# Side-chain changes in a minibinder against an MmcQ/YjbR family protein

The chosen site on this MmcQ/YjbR family DNA-binding protein from Bacillota posed a mixed chemical problem. Its loops displayed aromatic rings, which offered nonpolar surface to cover, but around them lay lysines, an arginine and aspartates, which are costly to bury without polar partners. The starting binder was a helical minibinder of 66 residues. All structures and effects on binding were computed by a predictive model, not measured.

Target sequence: MQYEEIRAYCLDKQGAMETFPFGDDVAVMKIGNKMFALLSHRDGISHISLKCEPDVSEVLREQYAAIKPGYHLNKRHWNTVELDETIPAEEIIGMVDRSYNLVFKSLKKAEREAISAFKCYR

Starting binder sequence: GISEEAKEKLKEYFKKKFQDEDDIDLKRIYSDIESGNLEKLMENFRKIGMLSYFAKSINEIVKKYQ

Computed backbone of the complex, before any changes:
Amino acid sequence: MQYEEIRAYCLDKQGAMETFPFGDDVAVMKIGNKMFALLSHRDGISHISLKCEPDVSEVLREQYAAIKPGYHLNKRHWNTVELDETIPAEEIIGMVDRSYNLVFKSLKKAEREAISAFKCYR
Amino acid sequence: GISEEAKEKLKEYFKKKFQDEDDIDLKRIYSDIESGNLEKLMENFRKIGMLSYFAKSINEIVKKYQ
Repeated sequence: MQYEEIRAYCLDKQGAMETFPFGDDVAVMKIGNKMFALLSHRDGISHISLKCEPDVSEVLREQYAAIKPGYHLNKRHWNTVELDETIPAEEIIGMVDRSYNLVFKSLKKAEREAISAFKCYR
Repeated sequence: GISEEAKEKLKEYFKKKFQDEDDIDLKRIYSDIESGNLEKLMENFRKIGMLSYFAKSINEIVKKYQ
């Protein structure tokens, strides 16, 4: 799955905003004031860092060599995925969905309601 | 090596930068600073695409408080 496809998928999530709080080399996808995906390109390979429950994160890292711990992100809640074509696109999409849902659930009730209501006015 | 003052200034810098970011592992960042392992600190930022943003500031702080 290519960088631009994943970027577009992330931005299709309701309330998602692309931001660059740490410079142009990493696109930080946010809902409210919380990150749900970090997209970067380095050494000819694109990467996406995604939030996930700790036990699911460990299983994913055991199943896929292209999935590494989140480094300076909370390791028990974040993985970094190399987009090297070894992981099926459906698995990557599922990981994006999981990250978005975890972060959405962590928002205040008023923030969740504001995001959900945005769709009604379009 | 990294002076003790530079270590404290680096920790203050990152605390301020990430004060609203629950998902950043500040304890790991502080540990790498305390050990003087700036190469590991910078490599871990590189792996999530943040190195170019932080590298100049890290180097400036280390130089200023050496």

In the starting model, binder Phe18, Met50, Tyr53 and Phe54 gathered around target Phe22. Binder helices 2 and 3 met the target loop carrying Tyr71, His72 and Leu73, and an acidic binder loop paired with target Lys30, Lys34 and Lys51. A script chose the mutations. Each variant was made from and compared with the parent sequence, meaning the best design up to that point.

(1) Arg28→Glu and Asp32→Glu altered binder helix 2, where Arg28 sat near the like charge of target Lys75 and Asp32 only grazed target His72. The variant scored above the starting design and became the parent sequence. Glu28 formed a salt bridge with Lys75, lay against His72 and hydrogen-bonded to its backbone, while Glu32 also hydrogen-bonded to His72. Relief of repulsion and a closer fit around the histidine probably helped, although the two mutations were not tested separately.

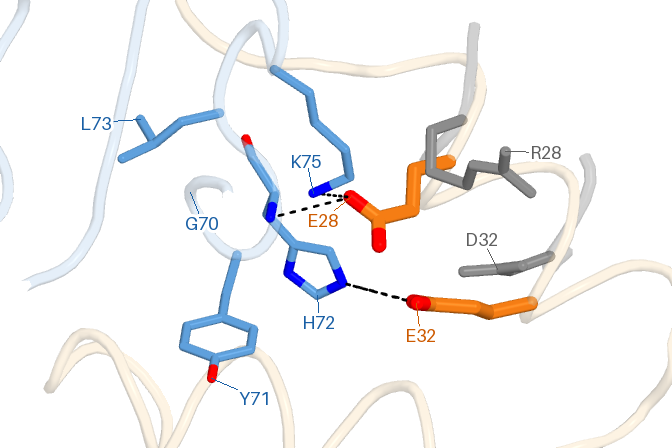
Arg28→Glu and Asp32→Glu, with old side chains in gray, new ones in orange, and target residues including His72 and Lys75 in blue. These views use one predicted model apiece and draw its polar contacts as dashes; the text counts only contacts that most of the models share.

(2) Asp25→Ile was combined with Glu28→Trp. Binder Asp25, in the acidic loop, shared a backbone hydrogen bond with target His72 and rested against His72 and Leu73, while Glu28 linked target His72 and Lys75. Computed binding went down sharply, and the parent sequence was kept. The binder could not be placed reliably, so no new contacts could be assigned. Two bulky, largely nonpolar side chains may have been hard to accommodate along this polar stretch of target backbone.

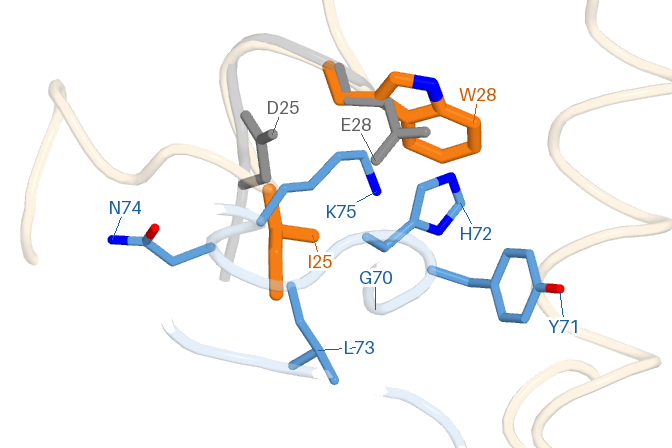
Asp25→Ile and Glu28→Trp, overlaid on the parent's pose beside target His72, Leu73 and Lys75.

(3) Phe54→Leu changed one of the binder helix 4 residues in contact with target Phe22. This variant ranked far worse than the parent sequence and was dropped. Leu54 made no lasting contact with the target. Hydrophobic character alone was apparently insufficient here, perhaps because leucine lacks the reach and flat face with which one phenyl ring meets another.

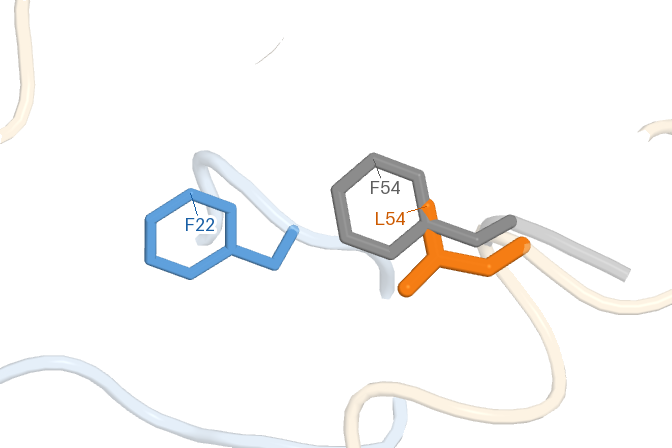
Phe54→Leu, shown with target Phe22.

(4) Ile24→Leu and Gly49→Leu fell in two binder loops. Ile24 lightly touched target His72 and Leu73, and Gly49 lay at the edge of contact with target Phe22, Asp25, Val26, Ser40 and Arg42. The pair was predicted to weaken binding greatly and was not kept. No dependable arrangement of the complex emerged. Altered branching at position 24 or added bulk at position 49 could have disturbed the fit, and this variant did not distinguish between them.

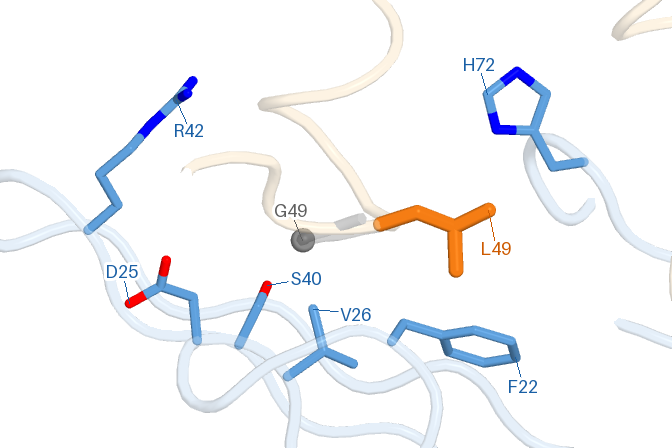
Gly49→Leu among target Phe22, Asp25, Val26, Ser40 and Arg42.

(5) Asn44→Ile was paired with Gly49→Leu. Asn44, in binder helix 3, lay against target Tyr71 and His72, and Gly49 made its glancing contacts from the loop following that helix. The variant scored far below the parent sequence, which was retained. Its position on the target was uncertain. A β-branched isoleucine might have fitted poorly against the two rings, but its effect could not be separated from that of the leucine.

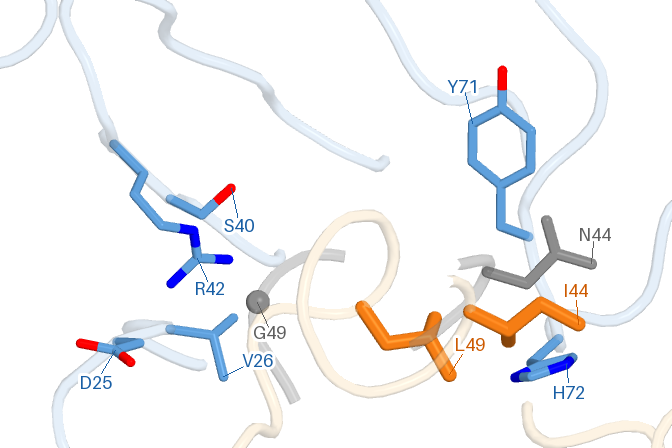
Gly49→Leu and Asn44→Ile, overlaid on the parent's pose near target Val26, Arg42, Tyr71 and His72.

(6) Glu28→Asp shortened the binder side chain spanning target His72 and Lys75, and Leu41→Phe enlarged a helix 3 residue that only brushed His72. Computed binding fell steeply, and neither mutation was carried forward. Asp28 kept the salt bridge and hydrogen-bonded to His72, but no longer lay against that residue or bonded to its backbone. Phe41 gained contact with His72, including a backbone hydrogen bond, while binder Asp25 lost its packing there and Glu32 its hydrogen bond. Either mutation may have upset the fit around the histidine, and preserving the charge pair was not enough.

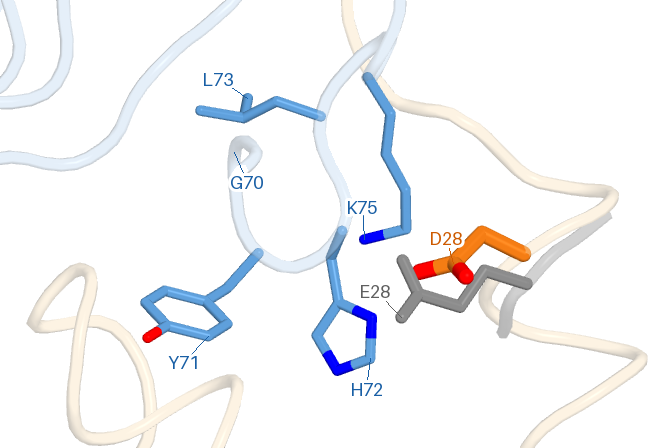
Glu28→Asp beside target Tyr71, His72, Leu73 and Lys75.

(7) Glu28→His and Asn44→Thr replaced two binder neighbours of target His72, the first also paired with target Lys75 and the second also touching target Tyr71. The variant ranked far worse, so the parent sequence stood. The model gave no trustworthy placement from which to read contacts. Histidine may have been unable to mimic the slender, flexible glutamate, and threonine tends to sit poorly in helices, but neither explanation was isolated.

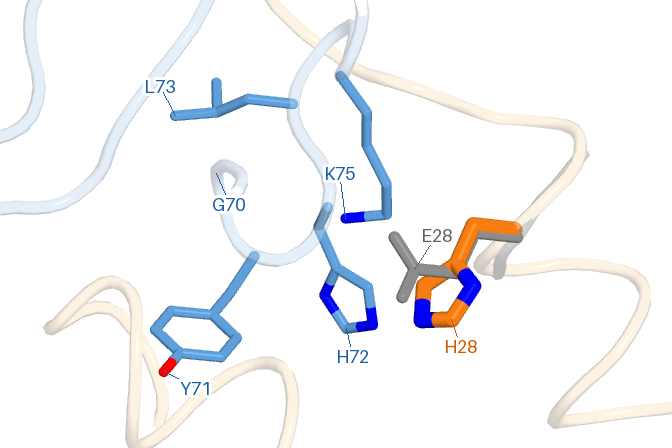
Glu28→His, overlaid on the parent's pose with target Tyr71, His72 and Lys75.

(8) Gly49→Leu was made alone, at the binder loop position skirting target Phe22, Asp25, Val26, Ser40 and Arg42. It was predicted to weaken binding severely and was discarded. Once more the complex could not be modelled with confidence. Glycine probably suited this turn because it needs little room and allows backbone angles that other residues resist. This mutation was enough to account for variants 4 and 5, leaving the effects of Ile24→Leu and Asn44→Ile unknown.

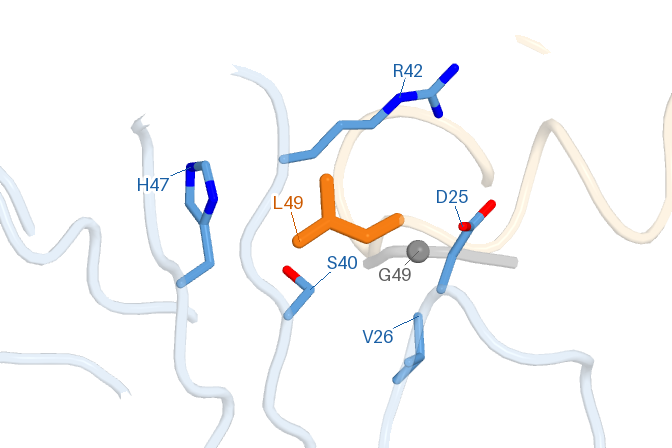
Gly49→Leu with target Asp25, Val26, Ser40 and Arg42.

(9) Leu41→Gln put a polar side chain at a binder helix 3 position in marginal contact with target His72. The variant scored far below the parent sequence and was set aside. Gln41 touched His72 just as lightly, and the interface contacts did not explain the loss. Leucine may have supported the binder's own helical packing, which would also be consistent with the result for the Phe41-containing variant.

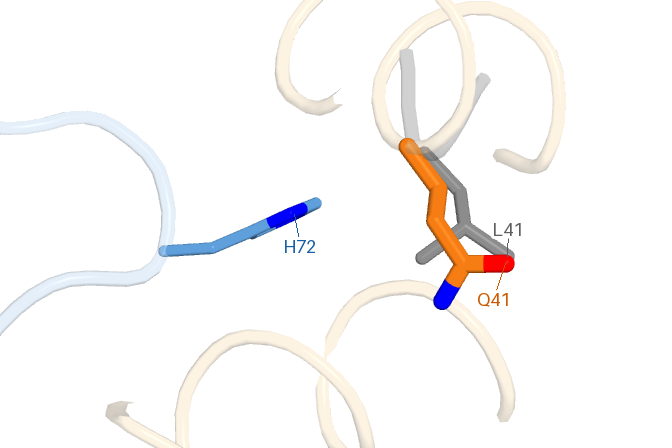
Leu41→Gln, shown with target His72.

(10) Leu51→Gly and Tyr53→Ala trimmed binder helix 4, where Leu51 had no persistent target contact and Tyr53 rested on target Phe22. Computed binding went down by a wide margin, and the parent sequence was unchanged. Ala53 scarcely reached target Phe22 and Asp25. Contacts gained elsewhere, including a salt bridge from binder Asp25 to target Lys75, did not compensate. Loss of the aromatic ring, destabilization of the helix by glycine, or both could have been responsible.

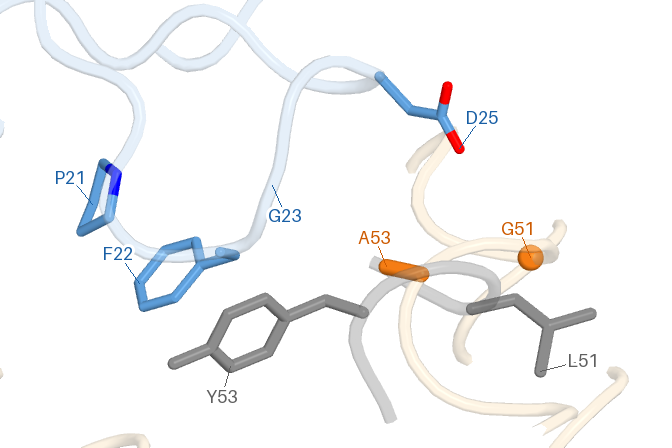
Tyr53→Ala and Leu51→Gly with target Pro21, Phe22, Gly23 and Asp25.

(11) Glu21→Tyr and Asp22→Glu changed the binder's acidic loop. In the parent's model, Glu21 made only slight contact with target Phe22, Lys30 and Met35, and Asp22 formed a salt bridge with target Lys34. The pair was predicted to strengthen binding and entered the parent sequence. Tyr21 lay against target Pro21, Phe22, Lys30 and Met35 and hydrogen-bonded to Lys30, while Glu22 kept the bridge to Lys34. Tyrosine plausibly suited this patch by covering nonpolar surface while still offering the lysine a polar partner, although Glu22 may also have contributed.

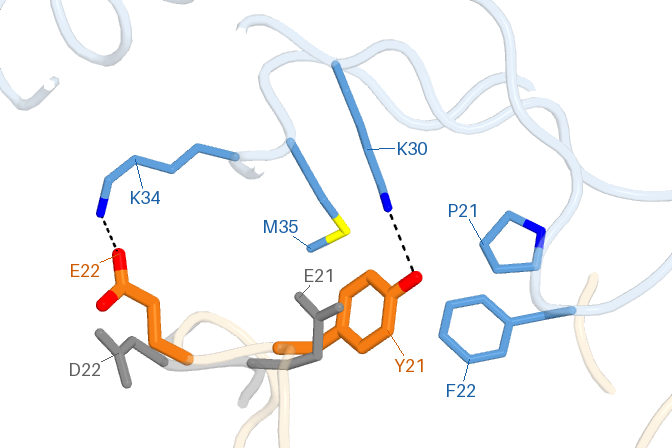
Glu21→Tyr and Asp22→Glu with target Pro21, Phe22, Lys30, Lys34 and Met35.

(12) Met50→Tyr replaced a binder helix 4 side chain that leaned on target Phe22. The variant ranked far worse than the parent sequence and was not retained. Tyr50 contacted target Phe22 and Val26, but binder Phe54 lost its hold on Phe22. The rigid ring may have crowded a cluster that flexible methionine could fit into. As in variant 3, a large drop accompanied loss of the contact from position 54.

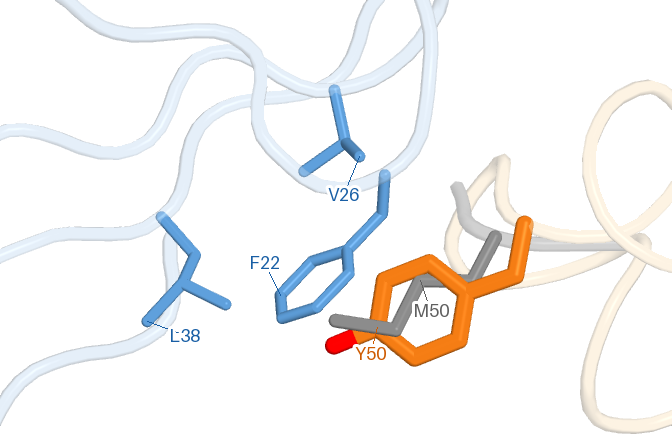
Met50→Tyr beside target Phe22, Val26 and Leu38.

(13) Tyr21→Glu was combined with Glu28→Asn. Binder Tyr21 covered target Pro21, Phe22, Lys30 and Met35, and Glu28 engaged target His72 and Lys75. The variant scored below the parent sequence, which remained in place. Glu21 only skimmed Lys30 and Met35. Asn28 hydrogen-bonded to Lys75 but lacked the His72 contacts, and binder Asp25 also lost its packing against that histidine. Reduced coverage at either site could have caused the decline.

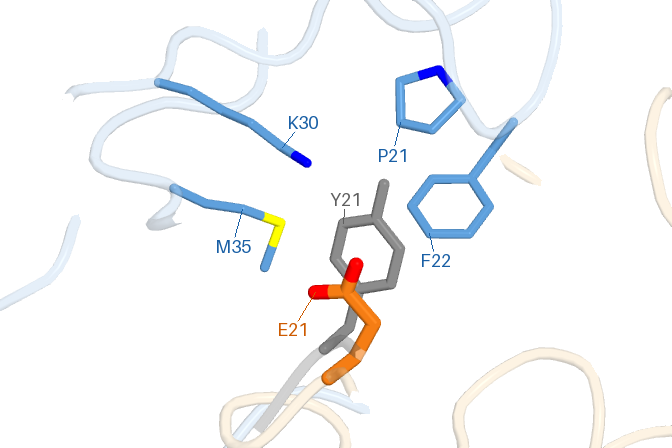
Tyr21→Glu with target Pro21, Phe22, Lys30 and Met35.

(14) Asp25→Thr altered the binder loop residue that paired backbone to backbone with target His72 and lay against His72 and Leu73. Computed binding dropped greatly, and the mutation was rejected. Thr25 kept the backbone pairing and added hydrogen bonds to the backbone of target Leu73 and Asn74, but the packing was lost. Aspartate's shape, or its charge near a lysine-rich surface, may have mattered more than extra hydrogen bonds. Both replacements tried here, isoleucine and threonine, were neutral and β-branched.

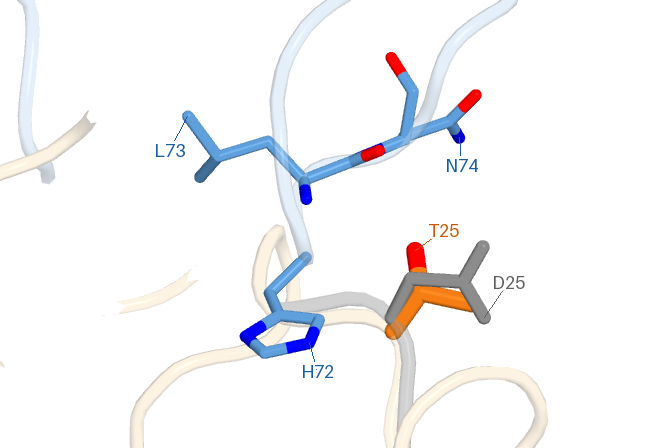
Binder Asp25→Thr beside target His72, Leu73 and Asn74.

(15) Tyr21→Ile substituted an aliphatic side chain for the binder ring that covered target Pro21, Phe22 and Met35 and hydrogen-bonded to target Lys30. The variant ranked worse, and tyrosine stayed in the parent sequence. Ile21 still contacted Phe22 and Met35 but lost Pro21 and Lys30. This single mutation supported a role for tyrosine itself, probably through its broader surface and its hydroxyl group.

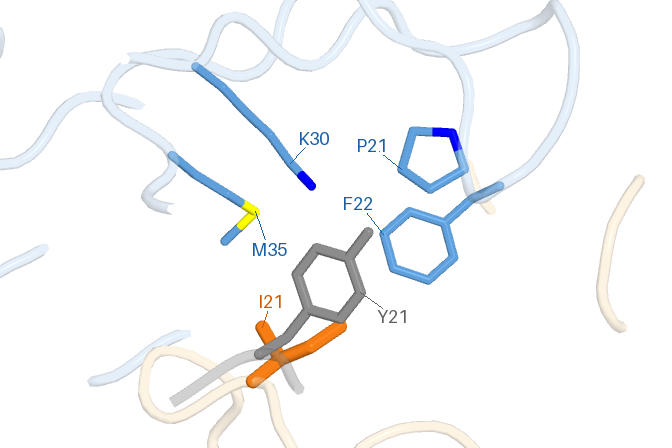
Tyr21→Ile with target Pro21, Phe22, Lys30 and Met35.

(16) Lys47→His changed a binder helix 3 residue whose only steady contact in the parent's model was target Tyr71. Computed binding went up, and the variant became the parent sequence. His47 nestled against target Lys68, Gly70, Tyr71 and Thr80, hydrogen-bonded to Thr80 and the backbone of target Pro69, and made a backbone hydrogen bond with target Arg42. Elsewhere, binder Asp25 gained a salt bridge to target Lys75, and binder Ile48 lost contact with Tyr71. A compact polar ring probably fitted this niche better than lysine did, while also bringing less positive charge near Lys68.

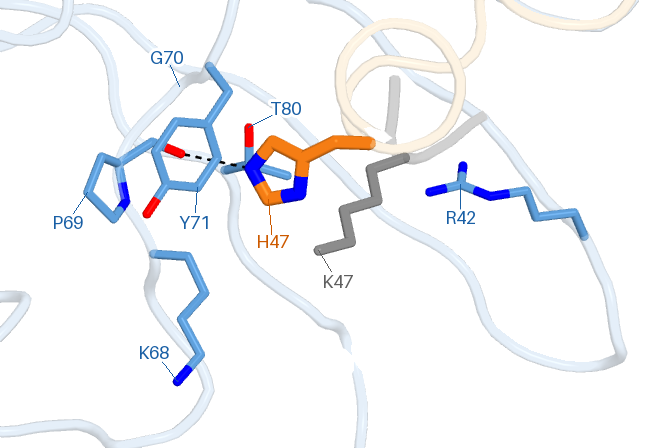
Binder Lys47→His among target Arg42, Lys68, Pro69, Gly70, Tyr71 and Thr80.

(17) Glu5→Lys reversed a charge in binder helix 1, at a position with no sustained target contact. The variant scored about level with the parent sequence and was not adopted. Lys5 likewise found no partner on the target, suggesting that this charge lay too far from the interface to matter.

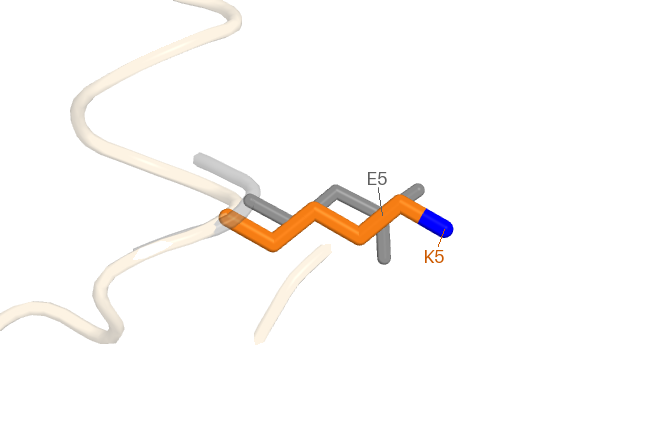
Glu5→Lys, with no target residue near enough to be drawn.

(18) Lys16→Glu made the opposite reversal at another binder helix 1 position lacking a stable target contact. Computed binding was essentially unchanged, and the parent sequence was kept. Glu16 did not engage the target either. Added negative charge apparently offered little without a partner nearby, despite the site's many lysines.

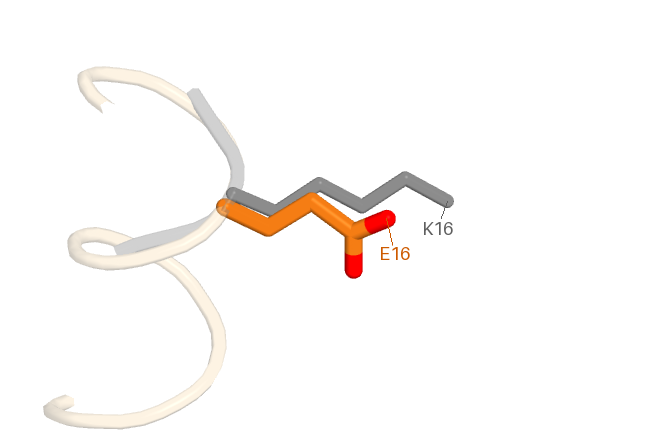
Lys16→Glu, with no target residue close enough to appear.

(19) Glu28→Gln removed the charge from the binder residue that lay against target His72, bonded to its backbone and formed a salt bridge with target Lys75. The variant ranked about the same, and Glu28 was retained. Gln28 preserved both interactions with His72 without the salt bridge. Together with the Asp28 variant, which kept the bridge, this suggested that length and hydrogen-bonding geometry mattered more here than negative charge.

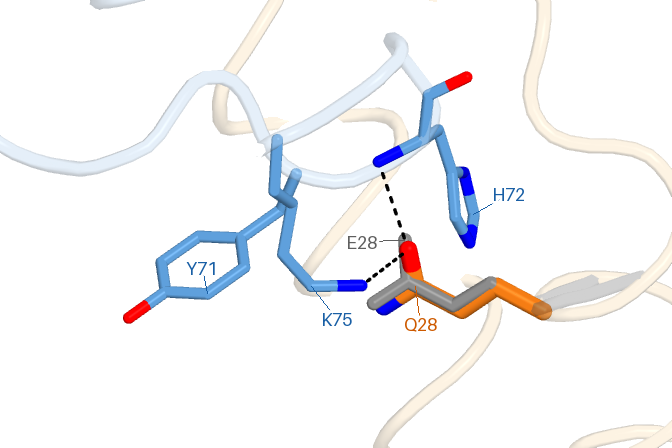
Glu28→Gln beside target Tyr71, His72 and Lys75.

The best design overall was variant 16, which carried Glu21→Tyr, Asp22→Glu, Arg28→Glu, Asp32→Glu and Lys47→His. It ranked far better than the starting design, and its interface was predicted with confidence.

Final binder sequence: GISEEAKEKLKEYFKKKFQDYEDIDLKEIYSEIESGNLEKLMENFRHIGMLSYFAKSINEIVKKYQ

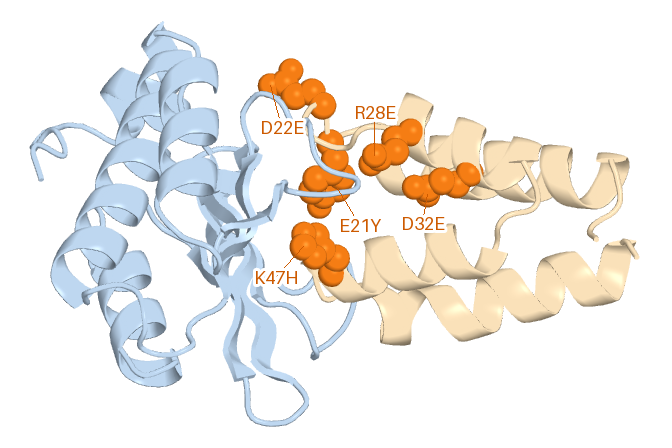
The final complex, with the target in pale blue, the binder in pale orange and side chains that differ from the start as orange spheres.

Around target Phe22, the predictions favored a closely fitted, mostly aromatic cluster of binder Phe18, Tyr21, Met50, Tyr53 and Phe54. Single mutations supported phenylalanine over leucine at position 54, flexible methionine over tyrosine at 50, and tyrosine over isoleucine at 21, where the ring also reached target Lys30. Around target His72, they favored aspartate at binder position 25 and a polar side chain of glutamate or glutamine length at 28. Binder Ile29, Glu32, Asn44 and Phe45 completed that patch, though their individual contributions were not isolated. At binder position 47, a hydrogen-bonding histidine ring was preferred to lysine beside target Tyr71 and Thr80. Binder Glu22 and Asp23 supplied modelled salt bridges to target Lys34 and Lys51, but the need for those charges was not tested.

The predictions argued against putting a bulky residue in place of binder Gly49, a polar one in place of Leu41, or a neutral β-branched one in place of Asp25, and they were indifferent to the two charge reversals away from the interface. Overall, they favored side chains that combined close packing with hydrogen bonds while leaving their neighbours' contacts with target Phe22 and His72 intact.